# Side-chain swaps in a minibinder against a SWIM-type domain-containing protein

The target is a SWIM-type domain-containing protein from Hexacorallia.

Target sequence: MALSLRHVVDQLFSEVRLAKEEHGHLTDEILSALHFVFHQPLLHALDLIDRKNITKLTTPSGRVLYQVVGSSNTLYTCLISGDYCTCPSYTFTVLVKMESLMCKHLLAVHLAEALGECKNQTITNEDFVAHMCYDSVVDNNRNDEHL

Starting binder: GSEEEEELIKIIMMRFKKKLKLLQVVKEEEDDDEAFKKLKKKVKKDVKKLFEKLKNYLEPDELKDLEIAYKAIMSLQ

A model of the two together, with the target as the first chain:
Amino acid sequence: MALSLRHVVDQLFSEVRLAKEEHGHLTDEILSALHFVFHQPLLHALDLIDRKNITKLTTPSGRVLYQVVGSSNTLYTCLISGDYCTCPSYTFTVLVKMESLMCKHLLAVHLAEALGECKNQTITNEDFVAHMCYDSVVDNNRNDEHL
Amino acid sequence: GSEEEEELIKIIMMRFKKKLKLLQVVKEEEDDDEAFKKLKKKVKKDVKKLFEKLKNYLEPDELKDLEIAYKAIMSLQ
């Protein structure tokens, strides 16, 4: 019974959570395993966490999304229930080229959740929809303007 | 010309794949509030709109794999 890469990655995130609970930090062993899988995106993801650039947004109905502040103060929206990110790298490298499992923003969110390092904020159900709907609608409308 | 049309098709394709993925992810969530139900409907409408645009530019053999993925995601409950 062969493990998929996704299953291995999910196990690694579980081990990050356990290491945080047991030792209060990542171990060198877990860091080496993460680096083997993710390479350079791992370093960028850890930097985002260190800078406190990840906010977990929760609705009264219990829905969760994440905002990640990029290097240019651009806001990216992530979902980890099904792995989605609004950044261009997710679209190009994960969805179109299928060369990467996830972008650095998604990796940062998964690690921050496992480490308990997210800032927390409550938003309304309507704000949740606005975050998801606005990004999608704006992209479509820009295309339509040229037709 | 032809180069400009190819770039437009690429942009529409990227937006379609992005919206289709978003639809897949939001359909996996429960419909437990009206705001989220409206979101699902809007994303579904956007996916349909983008698919119809692609049909205007692509031949049936170019659409085949896209249509399979599209129909699979649209049929999710």
């Amino acid at each position: 019974m062969a493990l998929s890469l996704r299953h291995v990655v999910d196990q690694l995130f579980s081990e990050v959570r356990l290491a945080k609970e047991e030792h209060g930090h990542l171990t060198d062993e877990i860091l080496s395993a993460l680096h083997f899988v993710f390479h350079q995106p791992l370093l960028h993801a850890l930097d985002l966490i260190d800078r406190k650039n990840i906010t977990k947004l929760t609705t009264p109905s219990g829905r969760v999304l994440y905002q990640v502040v990029g290097s240019s103060n651009t806001l990216y929206t992530c979902l980890i229930s099904g792995d989605y990110c609004t950044c261009p790298s997710y679209t190009f490298t994960v969805l179109v080229k299928m060369e990467s499992l996830m972008c650095k923003h998604l990796l940062a969110v998964h690690l921050a959740e496992a480490l308990g390092e997210c800032k927390n904020q409550t938003i309304t159900n309507e704000d949740f929809v606005a975050h998801m709907c606005y990004d999608s609608v704006v992209d479509n409308n820009r295309n339509d303007e040229h037709l | 010309g032809s180069e400009e049309e190819e770039e437009l098709i690429k942009i529409i394709m990227m937006r379609f794949k992005k919206k289709l993925k978003l639809l897949q992810v939001v359909k996996e969530e429960e419909d437990d509030d009206e705001a989220f139900k409206k979101l699902k409907k809007k994303v579904k409408k956007d996916v349909k709109k983008l698919f119809e645009k692609l049909k205007n530019y692509l031949e049936p053999d170019e659409l085949k794999d896209l249509e399979i993925a599209y129909k699979a995601i649209m049929s999710l409950q």

Every structure and outcome here reflects a computational prediction, not a laboratory measurement.

Variant 1. Swapping D to N at binder position 33 and A to I at 35 was predicted to be unfavorable for binding. In the binder's loop, D33 had hydrogen-bonded to target S61 and formed a salt bridge with R63; neutral N33 only grazed N125. On helix 2, I35 traded alanine's contact with target N125 for E126 and V129. Binder E30 and D32 also released R63, and D31's new salt bridge apparently did not compensate.

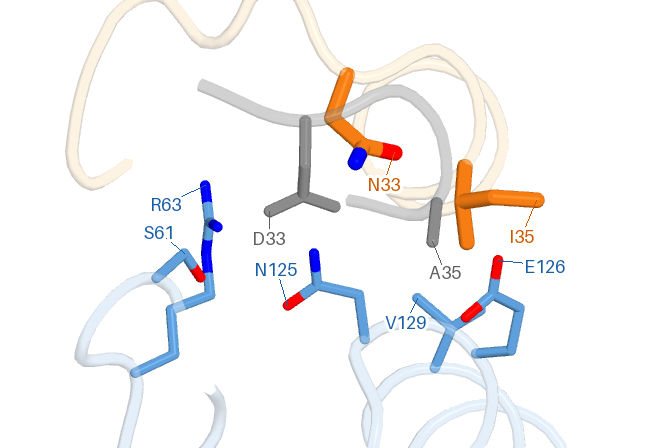
D to N at 33 and A to I at 35 near target S61, R63 and N125, with old side chains gray, new ones orange and target residues blue. In every panel, a dashed line is a polar contact in that particular model; only those that persist from model to model count as bonds in the text.

Variant 2. D to Q at position 33 with L to Y at 39 rendered the binder much less potent in the prediction, and no reliable pose emerged. Glutamine removed a charge facing target R63, while tyrosine may have been too bulky where L39 had rested on target V129 and M132.

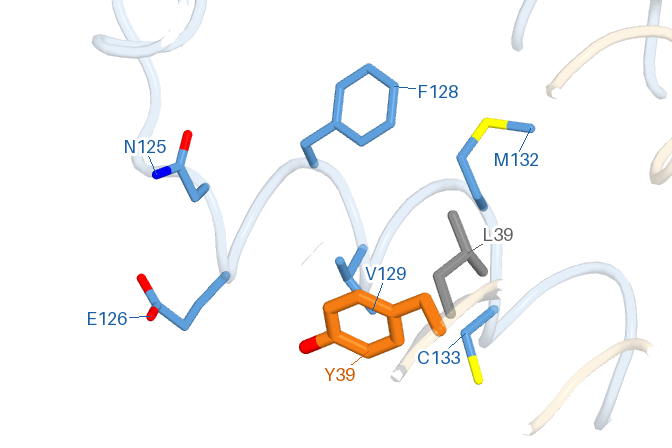
L to Y at 39, overlaid on the template's pose, near target V129 and M132.

Variant 3. With R to N at position 15 and K to I at 17, the binder was expected to bind about equally well. On helix 1, N15 brushed target D135 and V138, where arginine had made no lasting contact. I17 sat more closely against target L95 and V96 than lysine had, but this hydrophobic match brought no net gain.

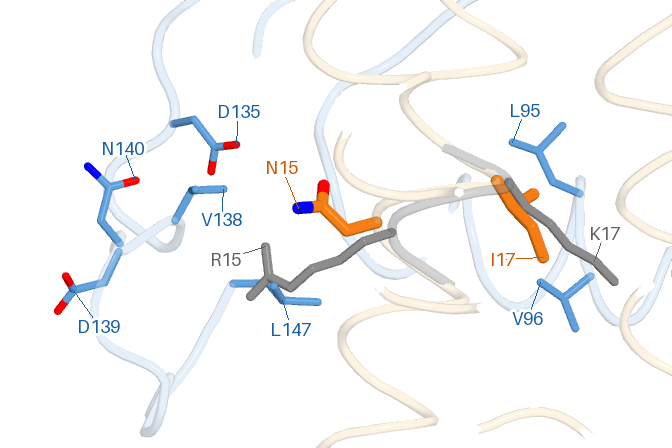
R to N at 15 and K to I at 17 near target L95, V96, D135 and V138.

Variant 4. M to H at position 14 with K to Y at 18 was computed to be highly unfavorable, leaving the pose uncertain. M14 had lain against target F92, and K18 against Y84 and T86, hydrogen-bonding to the latter's backbone. Rigid rings may have fitted poorly where flexible chains had been.

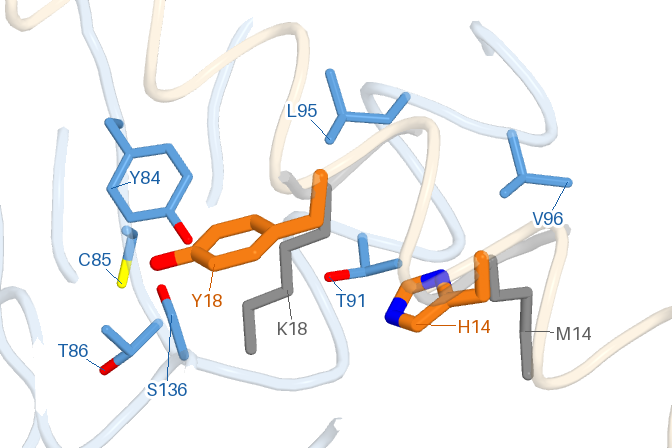
M to H at 14 and K to Y at 18, overlaid on the template's pose, near target Y84, T86 and T91.

Variant 5. R to K at position 15 and E to Q at 28 made the binder a more potent one in the model, and this variant became the template. Neither residue at 15 held a steady contact, and Q28, replacing a glutamate without one, only skimmed target S81 and G82. These contacts did not explain the gain.

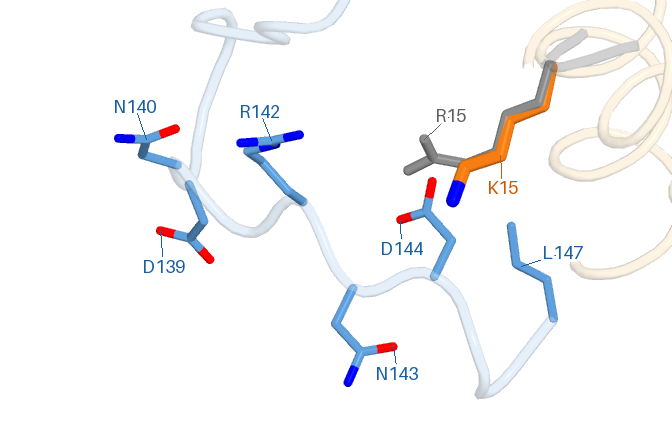
R to K at 15 near target D139, N140 and D144.

Variant 6. Once K to V at position 21 and E to Q at 29 were made, predicted binding was far worse, with no dependable pose. K21 had stretched along target Y84, Y90 and L95, a reach valine lacks. Glutamine could still hydrogen-bond, as E29 had with target S81, but could not reproduce its salt bridge to R63.

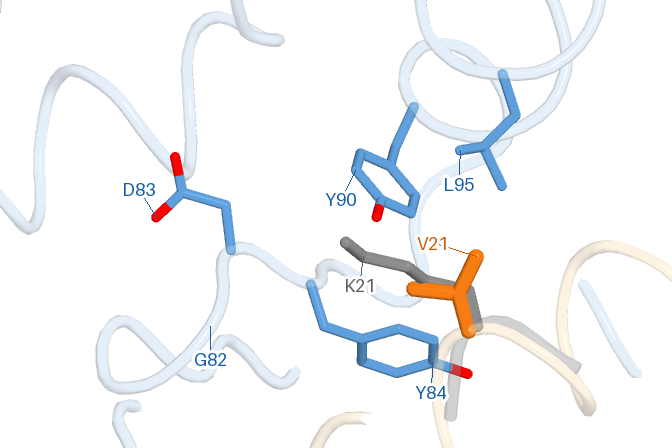
K to V at 21 near target Y84, Y90 and L95.

Variant 7. L to V at position 22 with D to N at 31 was strongly unfavorable for predicted binding, and the binder could not be placed with confidence. L22 had leaned on target Y84, whereas D31 had only grazed R63. Shortening the leucine or neutralizing the loop could each have contributed.

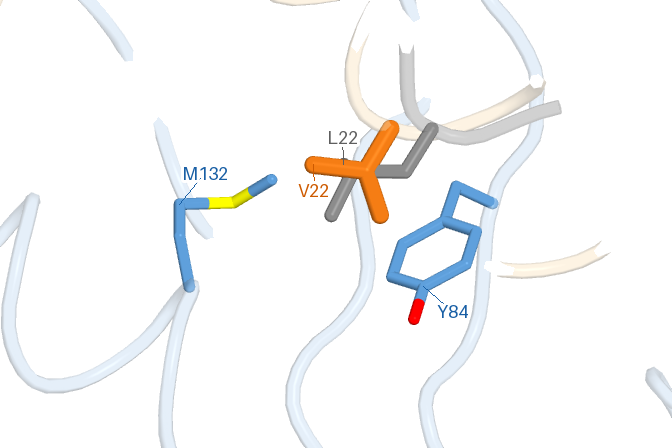
L to V at 22 near target Y84 and M132.

Variant 8. K to Q at position 18 and F to V at 36 raised the binder's modelled potency, giving a new template. Q18 kept lysine's contact with target Y84 but gave up T86 and a salt bridge to D135. V36 kept target R63 but lost F128, which binder E29 now touched. K21 gained a hydrogen bond to the target's G82 backbone, and D33 exchanged R63 for N125. The smaller side chains perhaps let the binder settle more comfortably.

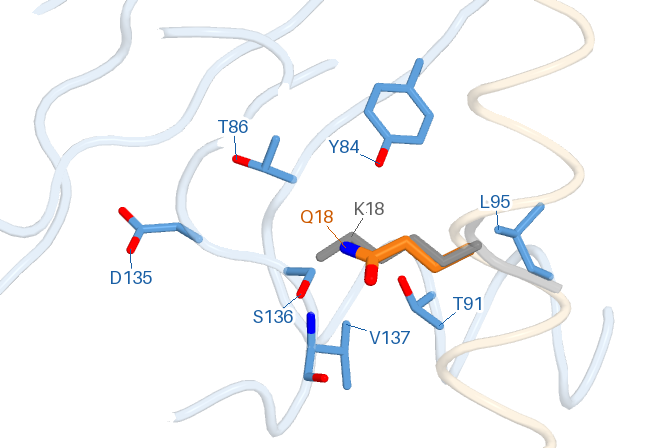
K to Q at 18 near target Y84, T86 and D135.

Variant 9. With K to Y at position 15 and A to D at 35, the binder was predicted to bind much worse. Y15 left target D139 for D135, V138 and a hydrogen bond to R142. D35 pressed on target N125 and F128, whereas alanine had only skimmed that helix. The pose shifted, and K21 lost its hydrogen bond to target G82. A charge against the aromatic F128 may have been costly.

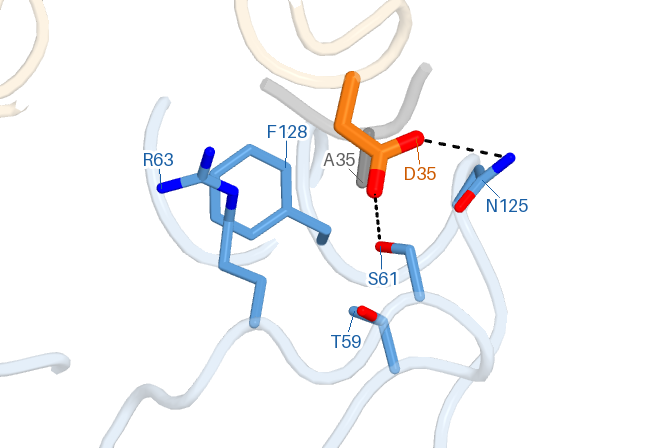
A to D at 35 near target N125 and F128, with the old binder overlaid on the new pose.

Variant 10. Q to V at position 18 with D to N at 46 was neutral for computed binding. V18 touched target T91 instead of Y84, and position 46 stayed out of contact. Binder Q28 gained a hydrogen bond to target S81, while K17 lost L95 and V96. Position 18 evidently tolerated a small nonpolar residue.

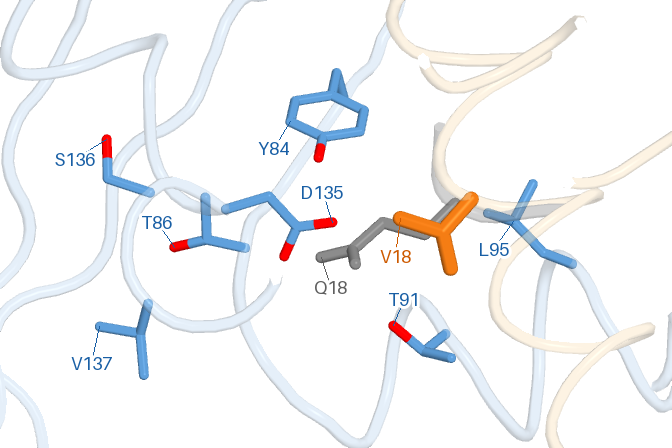
Q to V at 18 near target Y84 and T91.

Variant 11. E to I at position 29 and L to Q at 39 left the binder far less potent in the prediction. I29 lay against target R63, F128 and M132 but could form no salt bridge. Q39 kept target V129 and traded M132 for C133, putting a polar amide on a greasy surface. Both swaps plausibly mismatched their surroundings.

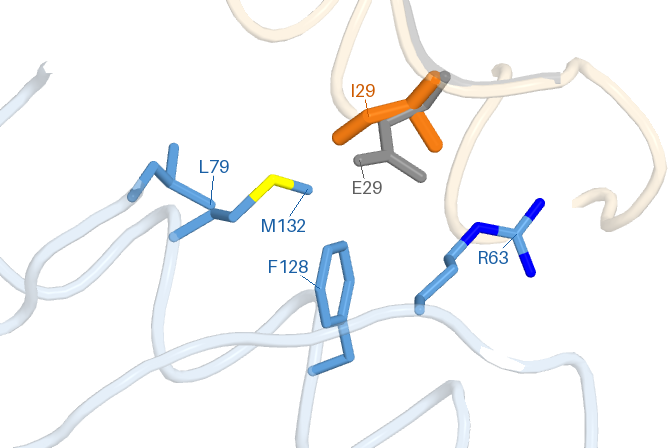
E to I at 29 near target R63, F128 and M132.

Variant 12. Given K to F at position 15 and K to N at 42, the binder was expected to bind about as well as the template. F15 dropped lysine's contact with target D139, and neither residue at 42 engaged the target. The pose moved, and Q18 gained a hydrogen bond to target T91. Neither lysine seemed essential.

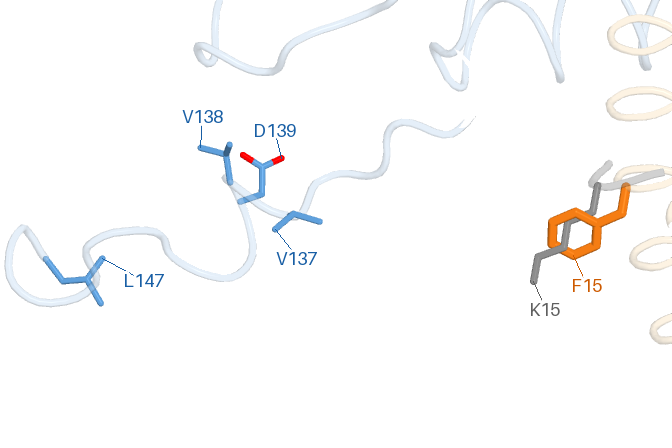
K to F at 15 near target V137, V138 and D139.

Variant 13. E to K at position 29 with A to I at 35 was predicted to be unfavorable. K29 abandoned target R63 and F128 for S81 and G82, as might follow from repulsion between positive charges. The bulkier I35 pressed against target N125 and F128. The pose shifted, breaking the hydrogen bonds from binder K21 to target G82 and from E30 to R63.

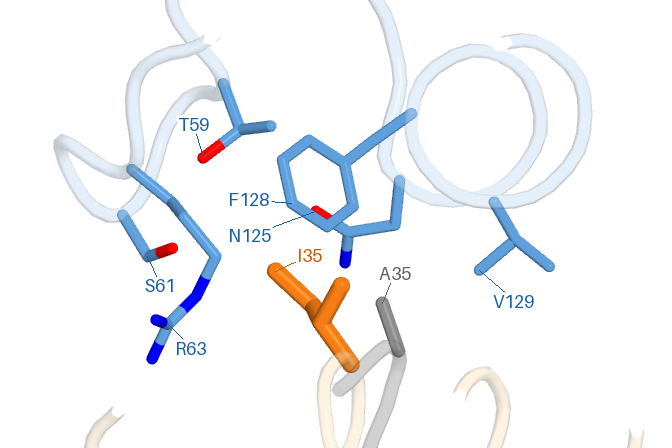
A to I at 35 near target N125 and F128, with the old binder overlaid on the new pose.

Variant 14. K to L at position 21 and K to N at 45 sharply reduced modelled potency, and no trustworthy pose remained. K45 had made no stable contact, so suspicion fell on position 21. Leucine could mimic lysine's hydrocarbon stem against target Y84 and L95, but not its hydrogen bond to the G82 backbone.

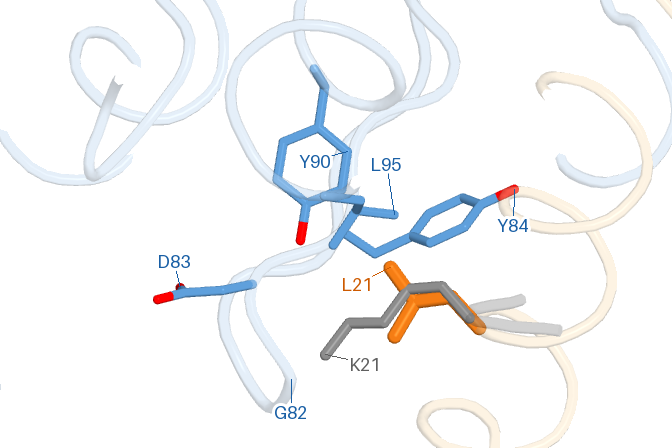
K to L at 21 near target G82, Y84 and L95.

Variant 15. When K to L at position 17 and A to P at 35 were made, predicted binding became much worse. L17 kept target V96 but lost L95, and P35 rested on target E126, which alanine had only brushed. These modest changes hardly explained the drop, although proline may have disturbed the start of helix 2.

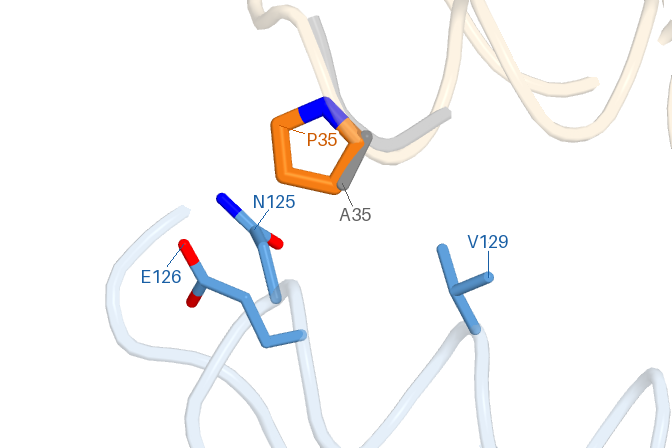
A to P at 35 near target N125, E126 and V129.

Variant 16. K to M at position 10 with L to N at 50 was favorable for predicted binding, and this became the template. K10 had made no lasting contact, whereas M10 reached target V96, extending the hydrophobic contact along helix 1. That was the likelier source of the gain, since position 50 stayed off the interface, but the swaps were not tested separately.

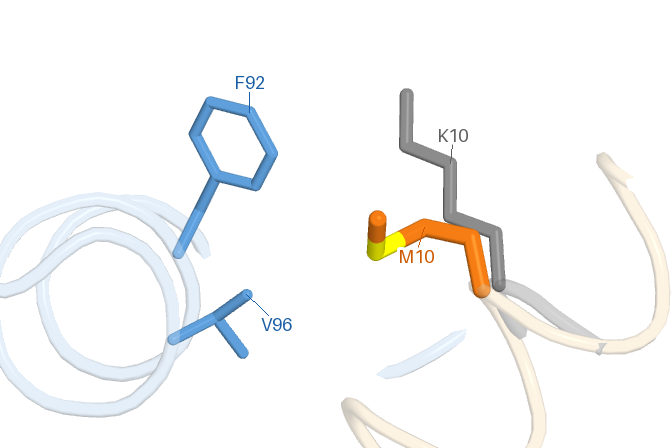
K to M at 10 near target F92 and V96.

Variant 17. D to E at position 33 and V to F at 36 made the binder much less potent in the model. E33 left aspartate's partner, target N125, to hydrogen-bond with S61 and pair with R63, while F36 touched R63 less than valine had. The pose shifted, pulling binder M10 and K17 off target V96. Extra bulk around the loop may have levered helix 1 away.

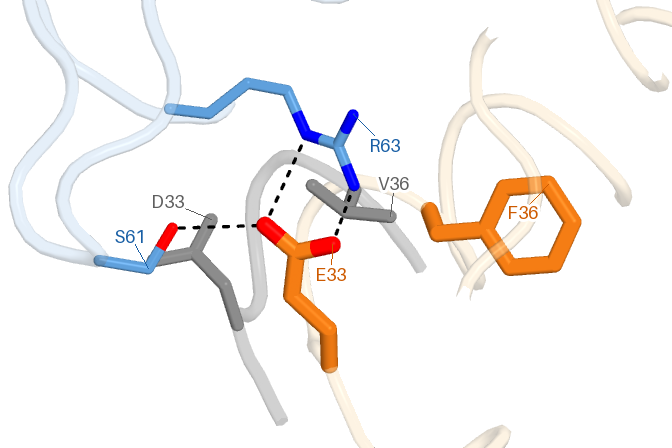
D to E at 33 and V to F at 36 near target S61 and R63, with the old binder overlaid on the new pose.

Variant 18. With K to L at position 17 and L to V at 22, the binder was predicted to bind worse. L17 still touched target L95 and V96 but lost lysine's hydrogen bond to the L95 backbone. V22 still met target Y84, perhaps less snugly than leucine. A new hydrogen bond from Q18 to Y84 apparently did not make up the difference.

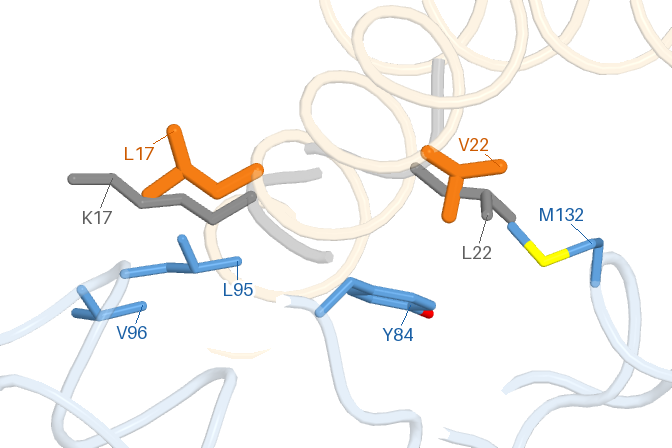
K to L at 17 and L to V at 22 near target Y84, L95 and V96.

The best design was variant 16, predicted to bind far better than the starting binder and with a confidently modelled interface. It carried K to M at 10, R to K at 15, K to Q at 18, E to Q at 28, F to V at 36 and L to N at 50.

Final binder: GSEEEEELIMIIMMKFKQKLKLLQVVKQEEDDDEAVKKLKKKVKKDVKKNFEKLKNYLEPDELKDLEIAYKAIMSLQ

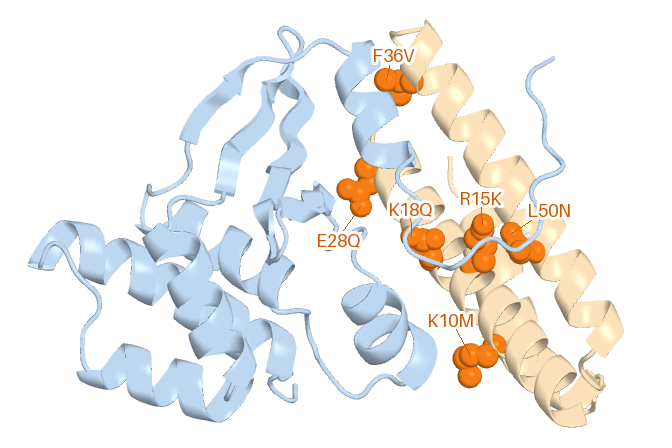
The final complex, with the target pale blue, the binder pale orange and side chains that differ from the start as orange spheres.

Because swaps came in pairs, each single-position preference is an inference. Along helix 1, the predictions favored methionines at 10 and 14 against the target's hydrophobic F92 and V96 patch, and leucine at 22 against Y84. They favored lysine at 21, whose stem covered target Y84 and L95 while its tip bonded to the G82 backbone. Lysine also suited 17, although isoleucine was tolerated in an earlier template. Position 18 accepted glutamine or valine, and 15 was fairly permissive.

In the loop, the predictions favored acidic residues, with E29 and D32 pairing with target R63 and the short D33 bonding to N125. On helix 2, they favored small residues at 35 and 36 and leucine at 39 against target V129 and M132. The swaps to avoid were those that removed the charge at 29, replaced K21 with a hydrophobic residue, shortened L22, or displaced D33, A35 or L39, since every variant containing one had poorer predicted binding.